Interviewer: The target is the HTH-type transcriptional repressor AllR from Pseudomonas, with this sequence: MQGQIMSLKTLNISLELLSRFSAERFSWGVREMSAEMGLSPSAVQRIMSTFAKQGFLRQQTETRRYELGVRFWEYGLLFRDRLQLSDAPAIWLREVATEQGETVYLNFLDGHTSVCVQVADSTEHVQLNIKPGERTSLHAGSRGKVMLAFLPTQMRNLILEETFVSLPMDEARQRRSSLHADLDSVHEQGFCVSRSERLKDVVGLSFPLFDARSIVMGSVTIGGPGARMTDEKLQACMSPMRQLAEQLQRHFRKFL

The starting minibinder has this sequence: DDVEDFAEYLFRQYSPLFRKRAKRKLKKSDADLVLLWKFEYEGKTVYIYYKDDDDGTLEYKVED

The two are predicted to dock like this:
């Protein structure tokens, strides 16, 4: 039995071009993008001018460089409003963040990555710098690992193979084996604690979020400096964070 | 059926990873059809291939 999944080559290339825009590199000239993607300058010009005509890119008058256009802001608002992220979820995250004194954030699973979609910042001077829209890998830190632990085995295996593909074979095997064991433990207990995995001296506690079919769709995390996120503090956060996760699950089941 | 639905879901969710793997494998092979991944699902074997054509097509095959 055979099947084929066709992709629109020009559309895929165009979307890949958009993915090159980031906080670190928010402006692109045609020649720079051509070199980056290995595409002819004429192909890049056609793609970028098409996006600009539709408002997805904006060409600066003086430099002729391209930046993201206002259409992305419009669609971002539609996504936010459709899920009512600024309503009850924002309030619930804020309540826990205020009560616990630490940053609380909501993450969505998107293929092999985690996307932060809502943040309630800590009231403390020293706090995490997490922004909505930021993507992180699933293999390090509690926010991703708690989702990865609930993915089907085939998906977990694929993600872990690709995560460590650049390492020597023996080291890659050891890293995958260790992470699988960690993820099995997370799966059994239903939450993940991480210590200094993404950032030095940062501790996170995450709970998974499941859709109506019991498929993992996201996670909710409380995190802060290790000096404040002691074992005693983590234990105190457990019940509020579990309740928050259940509230968020009930909310998103109405829309997803 | 269920196996085909699962294979298409995997493919759609993880297409970027499969394309990345394909680029690596093409550097080491002249083949027009490159096996990217093989796994078992509900008693059947699923194969994911990259076809080095103008569209960069991904194909799958399901075998008992």
């Amino acid at each position: 039995m055979q099947g084929q999944i066709m992709s629109l080559k020009t559309l895929n290339i165009s979307l890949e071009l958009l993915s090159r825009f980031s906080a670190e590199r928010f402006s692109w000239g045609v020649r720079e993008m051509s070199a980056e993607m290995g595409l002819s300058p004429s192909a890049v010009q056609r793609i970028m001018s098409t996006f600009a005509k539709q408002g997805f890119l904006r060409q600066q008058t003086e430099t002729r460089r391209y930046e993201l256009g206002v259409r992305f802001w419009e669609y971002g608002l539609l996504f936010r409003d459709r899920l009512q992220l600024s309503d009850a979820p924002a309030i619930w995250l804020r309540e826990v963040a205020t009560e616990q004194g630490e940053t609380v954030y909501l993450n969505f699973l998107d293929g092999h990555t985690s996307v932060c979609v809502q943040v309630a910042d800590s009231t403390e001077h020293v706090q995490l710098n997490i922004k909505p829209g930021e993507r992180t890998s699933l293999h390090a830190g509690s926010r991703g690992k708690v989702m990865l632990a609930f993915l089907p085995t085939q998906m977990r295996n694929l993600i872990l193979e690709e995560t460590f593909v650049s390492l020597p074979m023996d080291e890659a095997r050891q890293r995958r084996s260790s992470l699988h064991a960690d993820l099995d433990s997370v799966h059994e207990q239903g939450f993940c604690v991480s210590r200094s995995e993404r950032l030095k001296d940062v501790v996170g506690l995450s709970f998974p979020l499941f859709d109506a079919r019991s498929i993992v769709m996201g996670s909710v995390t409380i995190g802060g400096p290790g000096a404040r996120m002691t074992d005693e503090k983590l234990q105190a956060c457990m019940s509020p964070m579990r309740q928050l996760a259940e509230q968020l699950q009930r909310h998103f089941r109405k829309f997803l | 059926d269920d196996v085909e639905d699962f294979a298409e879901y995997l493919f759609r969710q993880y297409s970027p990873l499969f394309r990345k793997r394909a680029k690596r494998k093409l550097k080491k092979s002249d083949a027009d059809l490159v096996l990217l991944w093989k796994f078992e699902y509900e008693g059947k074997t699923v194969y994911i291939y990259y076809k080095d054509d103008d569209d960069g097509t991904l194909e799958y095959k399901v075998e008992d």

Designer: Every structure and binding outcome here comes from computational prediction, not from measurement.

Interviewer: The first step pairs Leu10Ser with Tyr14Arg in the binder's helix. Does it sacrifice binding strength?

Designer: Yes, predicted strength falls sharply. In the starting design, Leu10 rests on the target's Met155, and Tyr14 lies against the target's Gly111, His112, Met155, Leu158 and Ile159. The variant cannot be placed reliably, so its contacts are unknown. A small polar group and a positive charge may suit this largely hydrophobic patch poorly, but neither mutation can be blamed alone. The starting design remains the parent sequence.

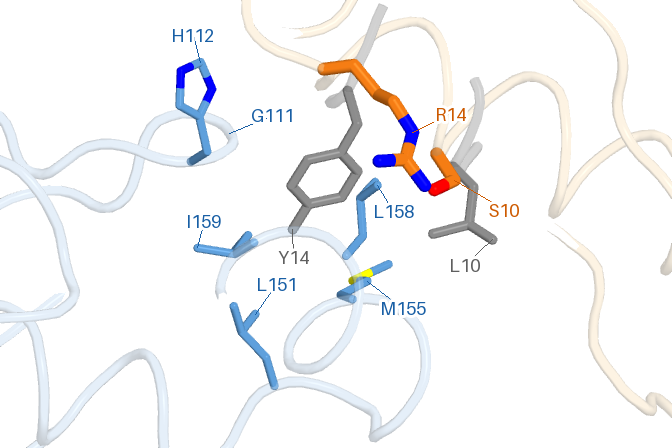
Leu10Ser and Tyr14Arg are overlaid on the starting pose near the target's His112, Met155, Leu158 and Ile159, with old side chains gray, new ones orange and target residues blue. The close-ups each come from a single predicted structure, whose polar contacts are dashed; the text goes by what most predictions agree on, which may be fewer bonds.

Interviewer: Is Asp54Glu, in a binder loop, an upgrade?

Designer: No, the prediction makes it more of a sidegrade. Asp54 hydrogen-bonds through its backbone to the target's Lys9, whereas Glu54 only grazes that lysine. The binder's Asp55 gains contact with the target's Met6, which may offset the loss. The parent sequence keeps Asp54.

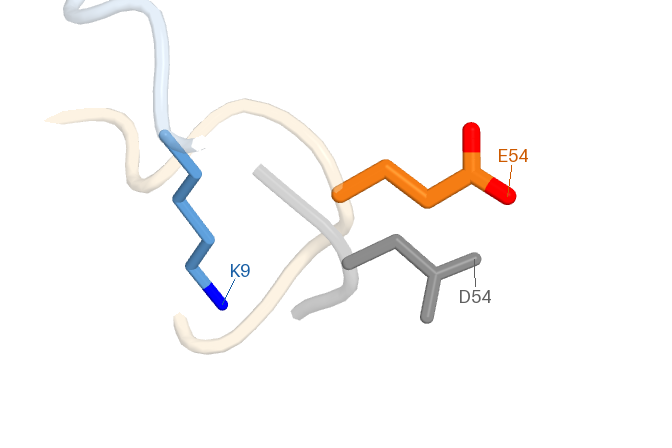
Asp54Glu is shown beside the target's Lys9.

Interviewer: Does Leu17Tyr, in the helix, confer improved recognition of the target?

Designer: No, predicted recognition worsens. Leu17 nestles among the target's His112, Leu158, Ile159 and Glu162. No trustworthy pose emerges with tyrosine, so I can only infer that its long, rigid ring fits that space less well. Leu17 stays.

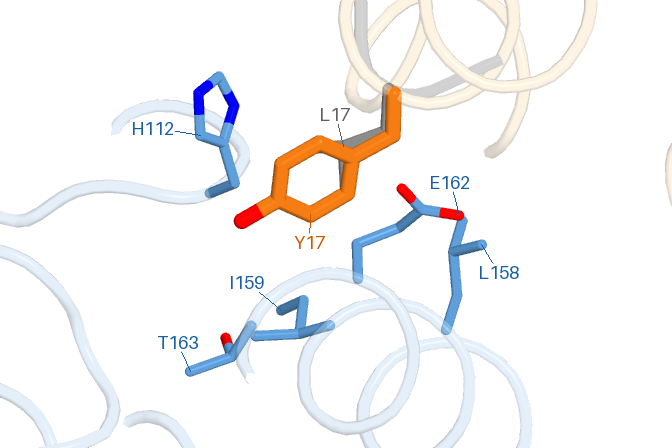
Leu17Tyr is shown with the target's His112, Leu158, Ile159, Glu162 and Thr163.

Interviewer: Is the Leu17Ala variant a stronger binder than the parent sequence?

Designer: No, it is predicted to be weaker, and its placement is also uncertain. Alanine probably cannot fill the space between the target's His112 loop and the helix carrying Leu158. With both a larger and a smaller replacement faring worse, the site seems to favor leucine's size and shape, and leucine is retained.

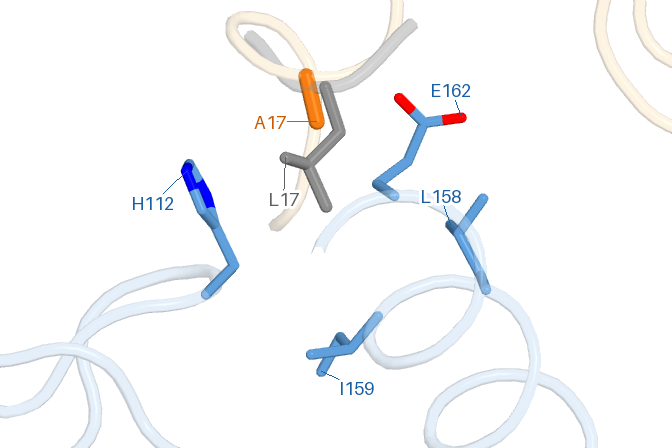
Leu17Ala is shown with the target's His112, Leu158, Ile159 and Glu162.

Interviewer: Does Phe11Leu, also in the helix, sacrifice binding strength?

Designer: No, computed strength improves. Both side chains lean on Ile5 in the target's N-terminal strand, and the binder's Tyr41 now meets the target's Gln154. A compact aliphatic group may fit against the branched isoleucine more comfortably than a flat ring does. Leu11 joins the parent sequence.

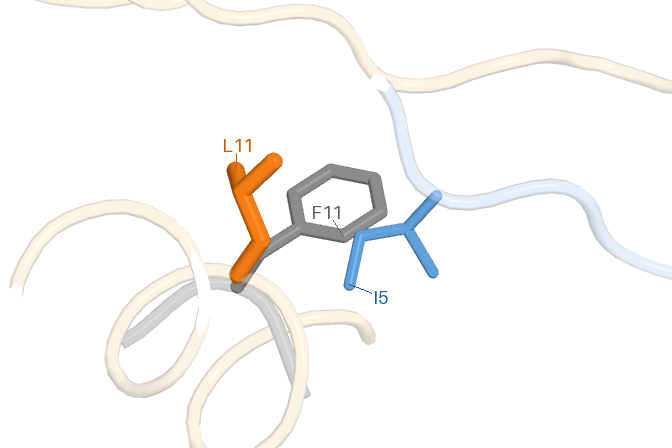
Phe11Leu is shown beside the target's Ile5.

Interviewer: On this new background, is Asp54Glu an upgrade?

Designer: No, it is again a predicted sidegrade. Either acid only brushes the target's Lys9. The binder's Asp52 gains a salt bridge to that lysine and its Thr57 reaches the target's Met6, while its Lys61 leaves the target's Gln2. These shifts bring no net benefit, so Asp54 stays.

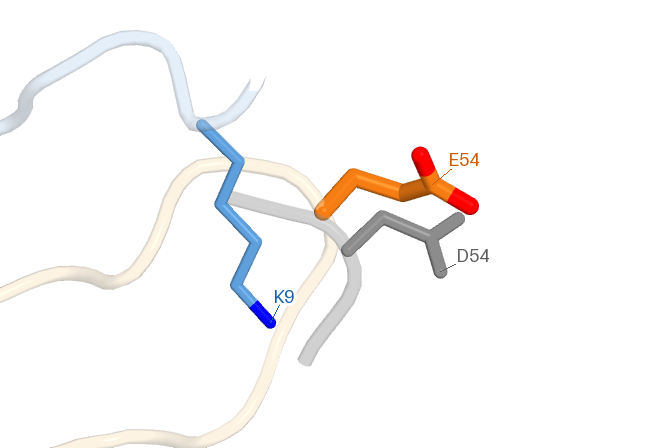
Asp54Glu is drawn with the target's Lys9.

Interviewer: Does Glu59Ile, in the binder's third strand, improve recognition?

Designer: No, modelled recognition becomes far worse. Glu59 lies against the target's Gln4, in the strand whose backbone pairs with the target's Met1, Gly3 and Ile5. Isoleucine generally suits strands, but it offers no polar partner for glutamine and removes a negative charge. That may matter, though with no dependable pose the contacts cannot explain so large a drop. Glu59 is kept.

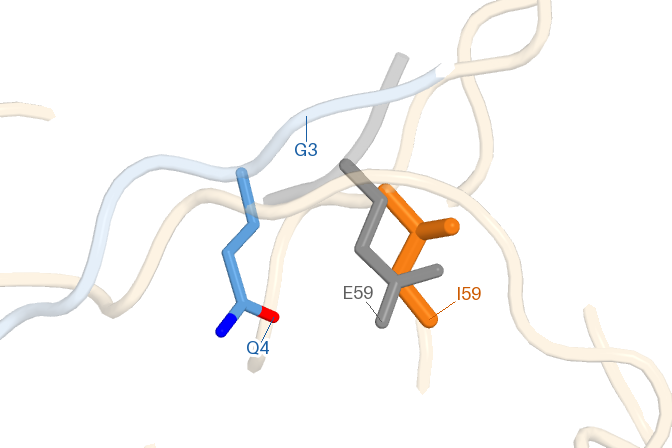
Glu59Ile is overlaid on the parent's pose beside the target's Gly3 and Gln4.

Interviewer: Is the variant with Arg12Trp and Arg24Val, both in the helix, a stronger binder than the parent sequence?

Designer: No, it is expected to be weaker. Trp12 touches the target's Ile5, as Arg12 does. Val24, however, gives up arginine's salt bridge to the target's Glu162 and its contact with Val165. The binder's Leu17 and Arg21 also lose packing against the target's Ile159 and Glu162, respectively. This end of the helix seems to loosen, although the step does not separate the two mutations. Neither is carried forward.

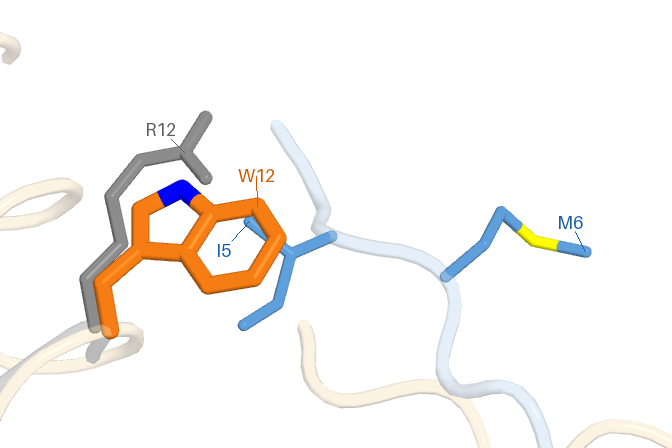
Arg12Trp is shown with the target's Ile5 and Met6.

Interviewer: Does Leu11Met sacrifice binding strength?

Designer: No, predicted strength is preserved. Methionine still sits on the target's Ile5, consistent with this spot suiting an unringed hydrophobic side chain. The binder's Thr57 picks up the target's Met6, while its Tyr41 parts from the target's Gln154. With nothing gained overall, Leu11 remains.

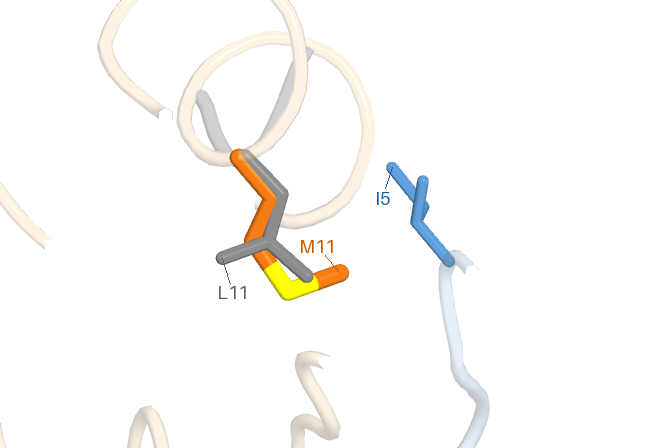
Leu11Met is shown beside the target's Ile5.

Interviewer: Is Lys61Arg, in the third strand, an upgrade?

Designer: No, it is computed to be a sidegrade. Arginine keeps lysine's contact with the target's Gln2 and adds a hydrogen bond to it, and the binder's Thr57 meets the target's Met6. A new hydrogen bond often just replaces one to water, which may be why it earns so little here. Lys61 stays.

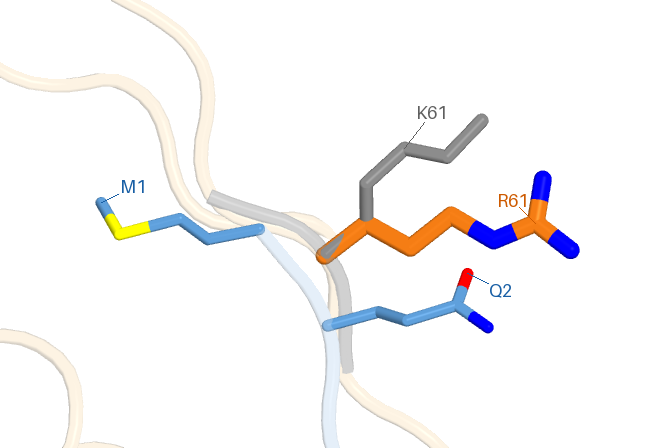
Lys61Arg is shown with the target's Met1 and Gln2.

Interviewer: Does Phe18Leu, in the helix, confer improved recognition?

Designer: Yes, recognition is predicted to improve. Both residues press against the target's Leu158, and elsewhere the binder's Asp55 gains a backbone-to-backbone hydrogen bond with the target's Ser7. The smaller side chain may let the binder settle more favorably, though the local contacts show no clear cause. Leu18 enters the parent sequence.

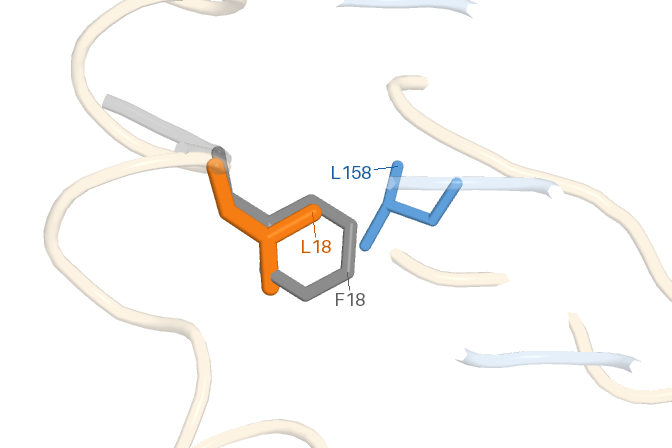
Phe18Leu is shown beside the target's Leu158.

Interviewer: Is the Leu17Phe variant a stronger binder than that parent sequence?

Designer: No, it is modelled as weaker. Phenylalanine keeps leucine's target neighbors, His112, Leu158, Ile159 and Glu162, but other contacts shift. The binder's Phe6 and Tyr9 lose the target's Met155, and its Tyr14 loses the target's Leu158. Tyr14 does gain a hydrogen bond to the target's Gly111 backbone, and the binder's Arg21 reaches Leu158. I infer that the ring nudges the helix out of its preferred seat, which would also fit the tyrosine result. Leu17 stays.

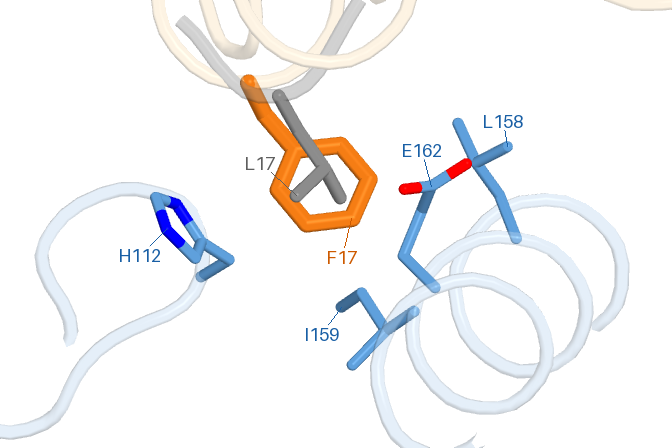
Leu17Phe is shown with the target's His112, Leu158, Ile159 and Glu162.

Interviewer: Does Tyr14Ser sacrifice binding strength?

Designer: No, strength is preserved in the prediction. Tyrosine spans the target's Gly111, His112, Met155, Leu158 and Ile159, while serine merely skims Met155 and Leu158. The binder also loses Phe6's contact with Met155 and Asp55's backbone pairing with the target's Ser7. In possible compensation, its Gln13 and Pro16 reach Met155 and His112, respectively. So a residue with broad contacts can be dispensable, and losing this ring is unlikely to explain the first step by itself. The parent sequence is unchanged.

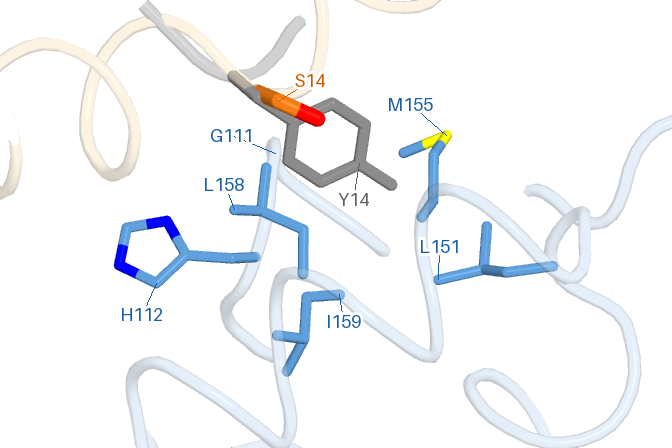
Tyr14Ser is shown with the target's Gly111, His112, Met155, Leu158 and Ile159.

Interviewer: Is Arg12Leu an upgrade?

Designer: No, more of a predicted sidegrade. Leucine touches the target's Ile5 just as arginine does, while the backbone pairing between the binder's Asp55 and the target's Ser7 disappears. The charge at position 12 appears unnecessary, but removing it offers no advantage, so Arg12 remains.

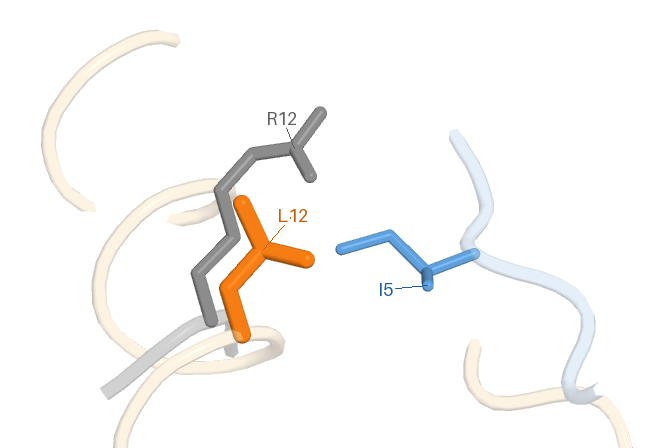
Arg12Leu is shown beside the target's Ile5.

Interviewer: Does Leu10Phe improve recognition of the target?

Designer: Yes, computed recognition improves. Leucine reaches only the target's Met155, whereas phenylalanine spreads across Gln154, Met155 and Leu158 on the target's helix. The ring probably buries more nonpolar surface, enough to outweigh a lost salt bridge between the binder's Arg21 and the target's Glu161. Phe10 is carried forward.

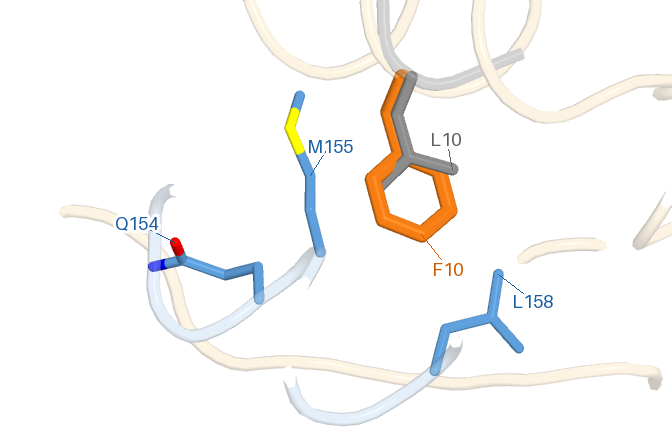
Leu10Phe is shown with the target's Gln154, Met155 and Leu158.

Interviewer: Is a variant combining Tyr14Ser with the loop mutation Asp52Asn a stronger binder than the parent sequence?

Designer: Yes, it is predicted to be stronger. Ser14 again trades tyrosine's broad packing for a light touch on the target's Met155 and Leu158. Asp52 hardly reaches the target's Lys9, and the neutral Asn52 has no consistent target partner. The binder's Gln13 gains Met155 as its Phe6 loses it, and its Asp55 loses the backbone pairing with the target's Ser7. These contacts do not explain the gain. Tyr14Ser alone makes no difference on the Leu10 background, but the parent sequence now has Phe10, so neither mutation can take sole credit. Both are kept.

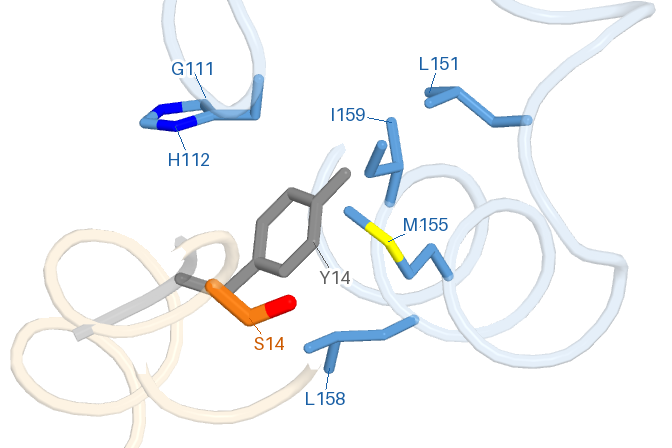
Tyr14Ser is drawn with the target's Gly111, His112, Met155, Leu158 and Ile159.

Interviewer: Does Phe10Tyr sacrifice binding strength?

Designer: Yes, predicted strength is sacrificed. Tyrosine covers the same target residues, Gln154, Met155 and Leu158, and even adds a hydrogen bond to the Gln154 backbone. Stripping water from the hydroxyl, or making room for it, may cost more than that bond returns. Phe10 stays.

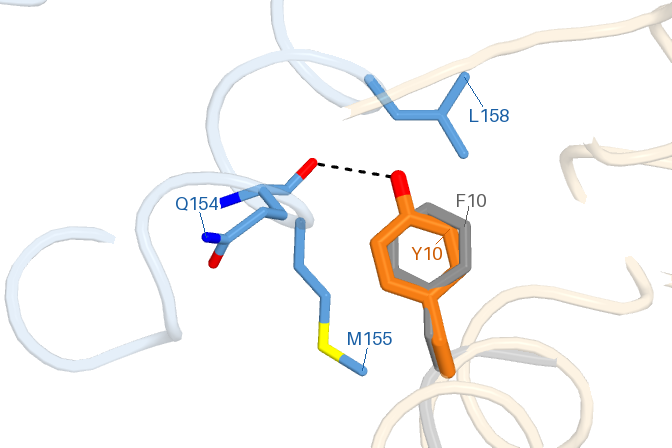
Phe10Tyr is shown with the target's Gln154, Met155 and Leu158.

Interviewer: Which design ranks best overall?

Designer: The one carrying Leu10Phe, Phe11Leu, Tyr14Ser, Phe18Leu and Asp52Asn. It ranks far above the start, and its interface is predicted with confidence. Its sequence is: DDVEDFAEYFLRQSSPLLRKRAKRKLKKSDADLVLLWKFEYEGKTVYIYYKNDDDGTLEYKVED

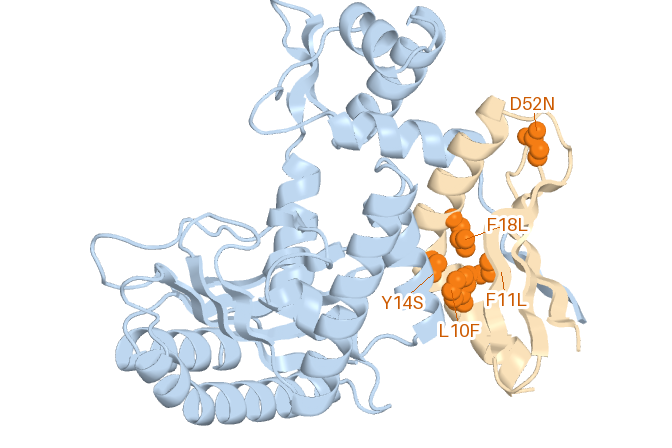
The whole final complex is shown with the target pale blue, the binder pale orange and the side chains that differ from the start as orange spheres.

Interviewer: What does this target want from a binder?

Designer: The predictions favor strand pairing combined with a closely fitted hydrophobic helix face. The binder's Leu58, Tyr60 and Val62 pair through their backbones with the target's Ile5, Gly3 and Met1. Within that strand, polar Glu59 is strongly preferred to isoleucine beside the target's Gln4.

On the binder's helix, they favor phenylalanine at 10, over the target's Gln154, Met155 and Leu158, and leucine or methionine at 11, against its Ile5. Leucine is preferred at 17, between the target's His112 and its helix, and at 18, against its Leu158. The binder's Arg21 and Arg24 supply positive charge opposite the target's Glu162, while its Trp37 and Phe39 add aromatic packing along the target's helix.

The predictions argue against rings at binder positions 11, 17 and 18, alanine at 17 and tyrosine at 10. They also disfavor pairing Leu10Ser with Tyr14Arg, or Arg12Trp with Arg24Val. Positions 12, 14, 54 and 61 tolerate the single substitutions tried. Overall, they favor side chains of the appropriate size and shape over an extra hydrogen bond.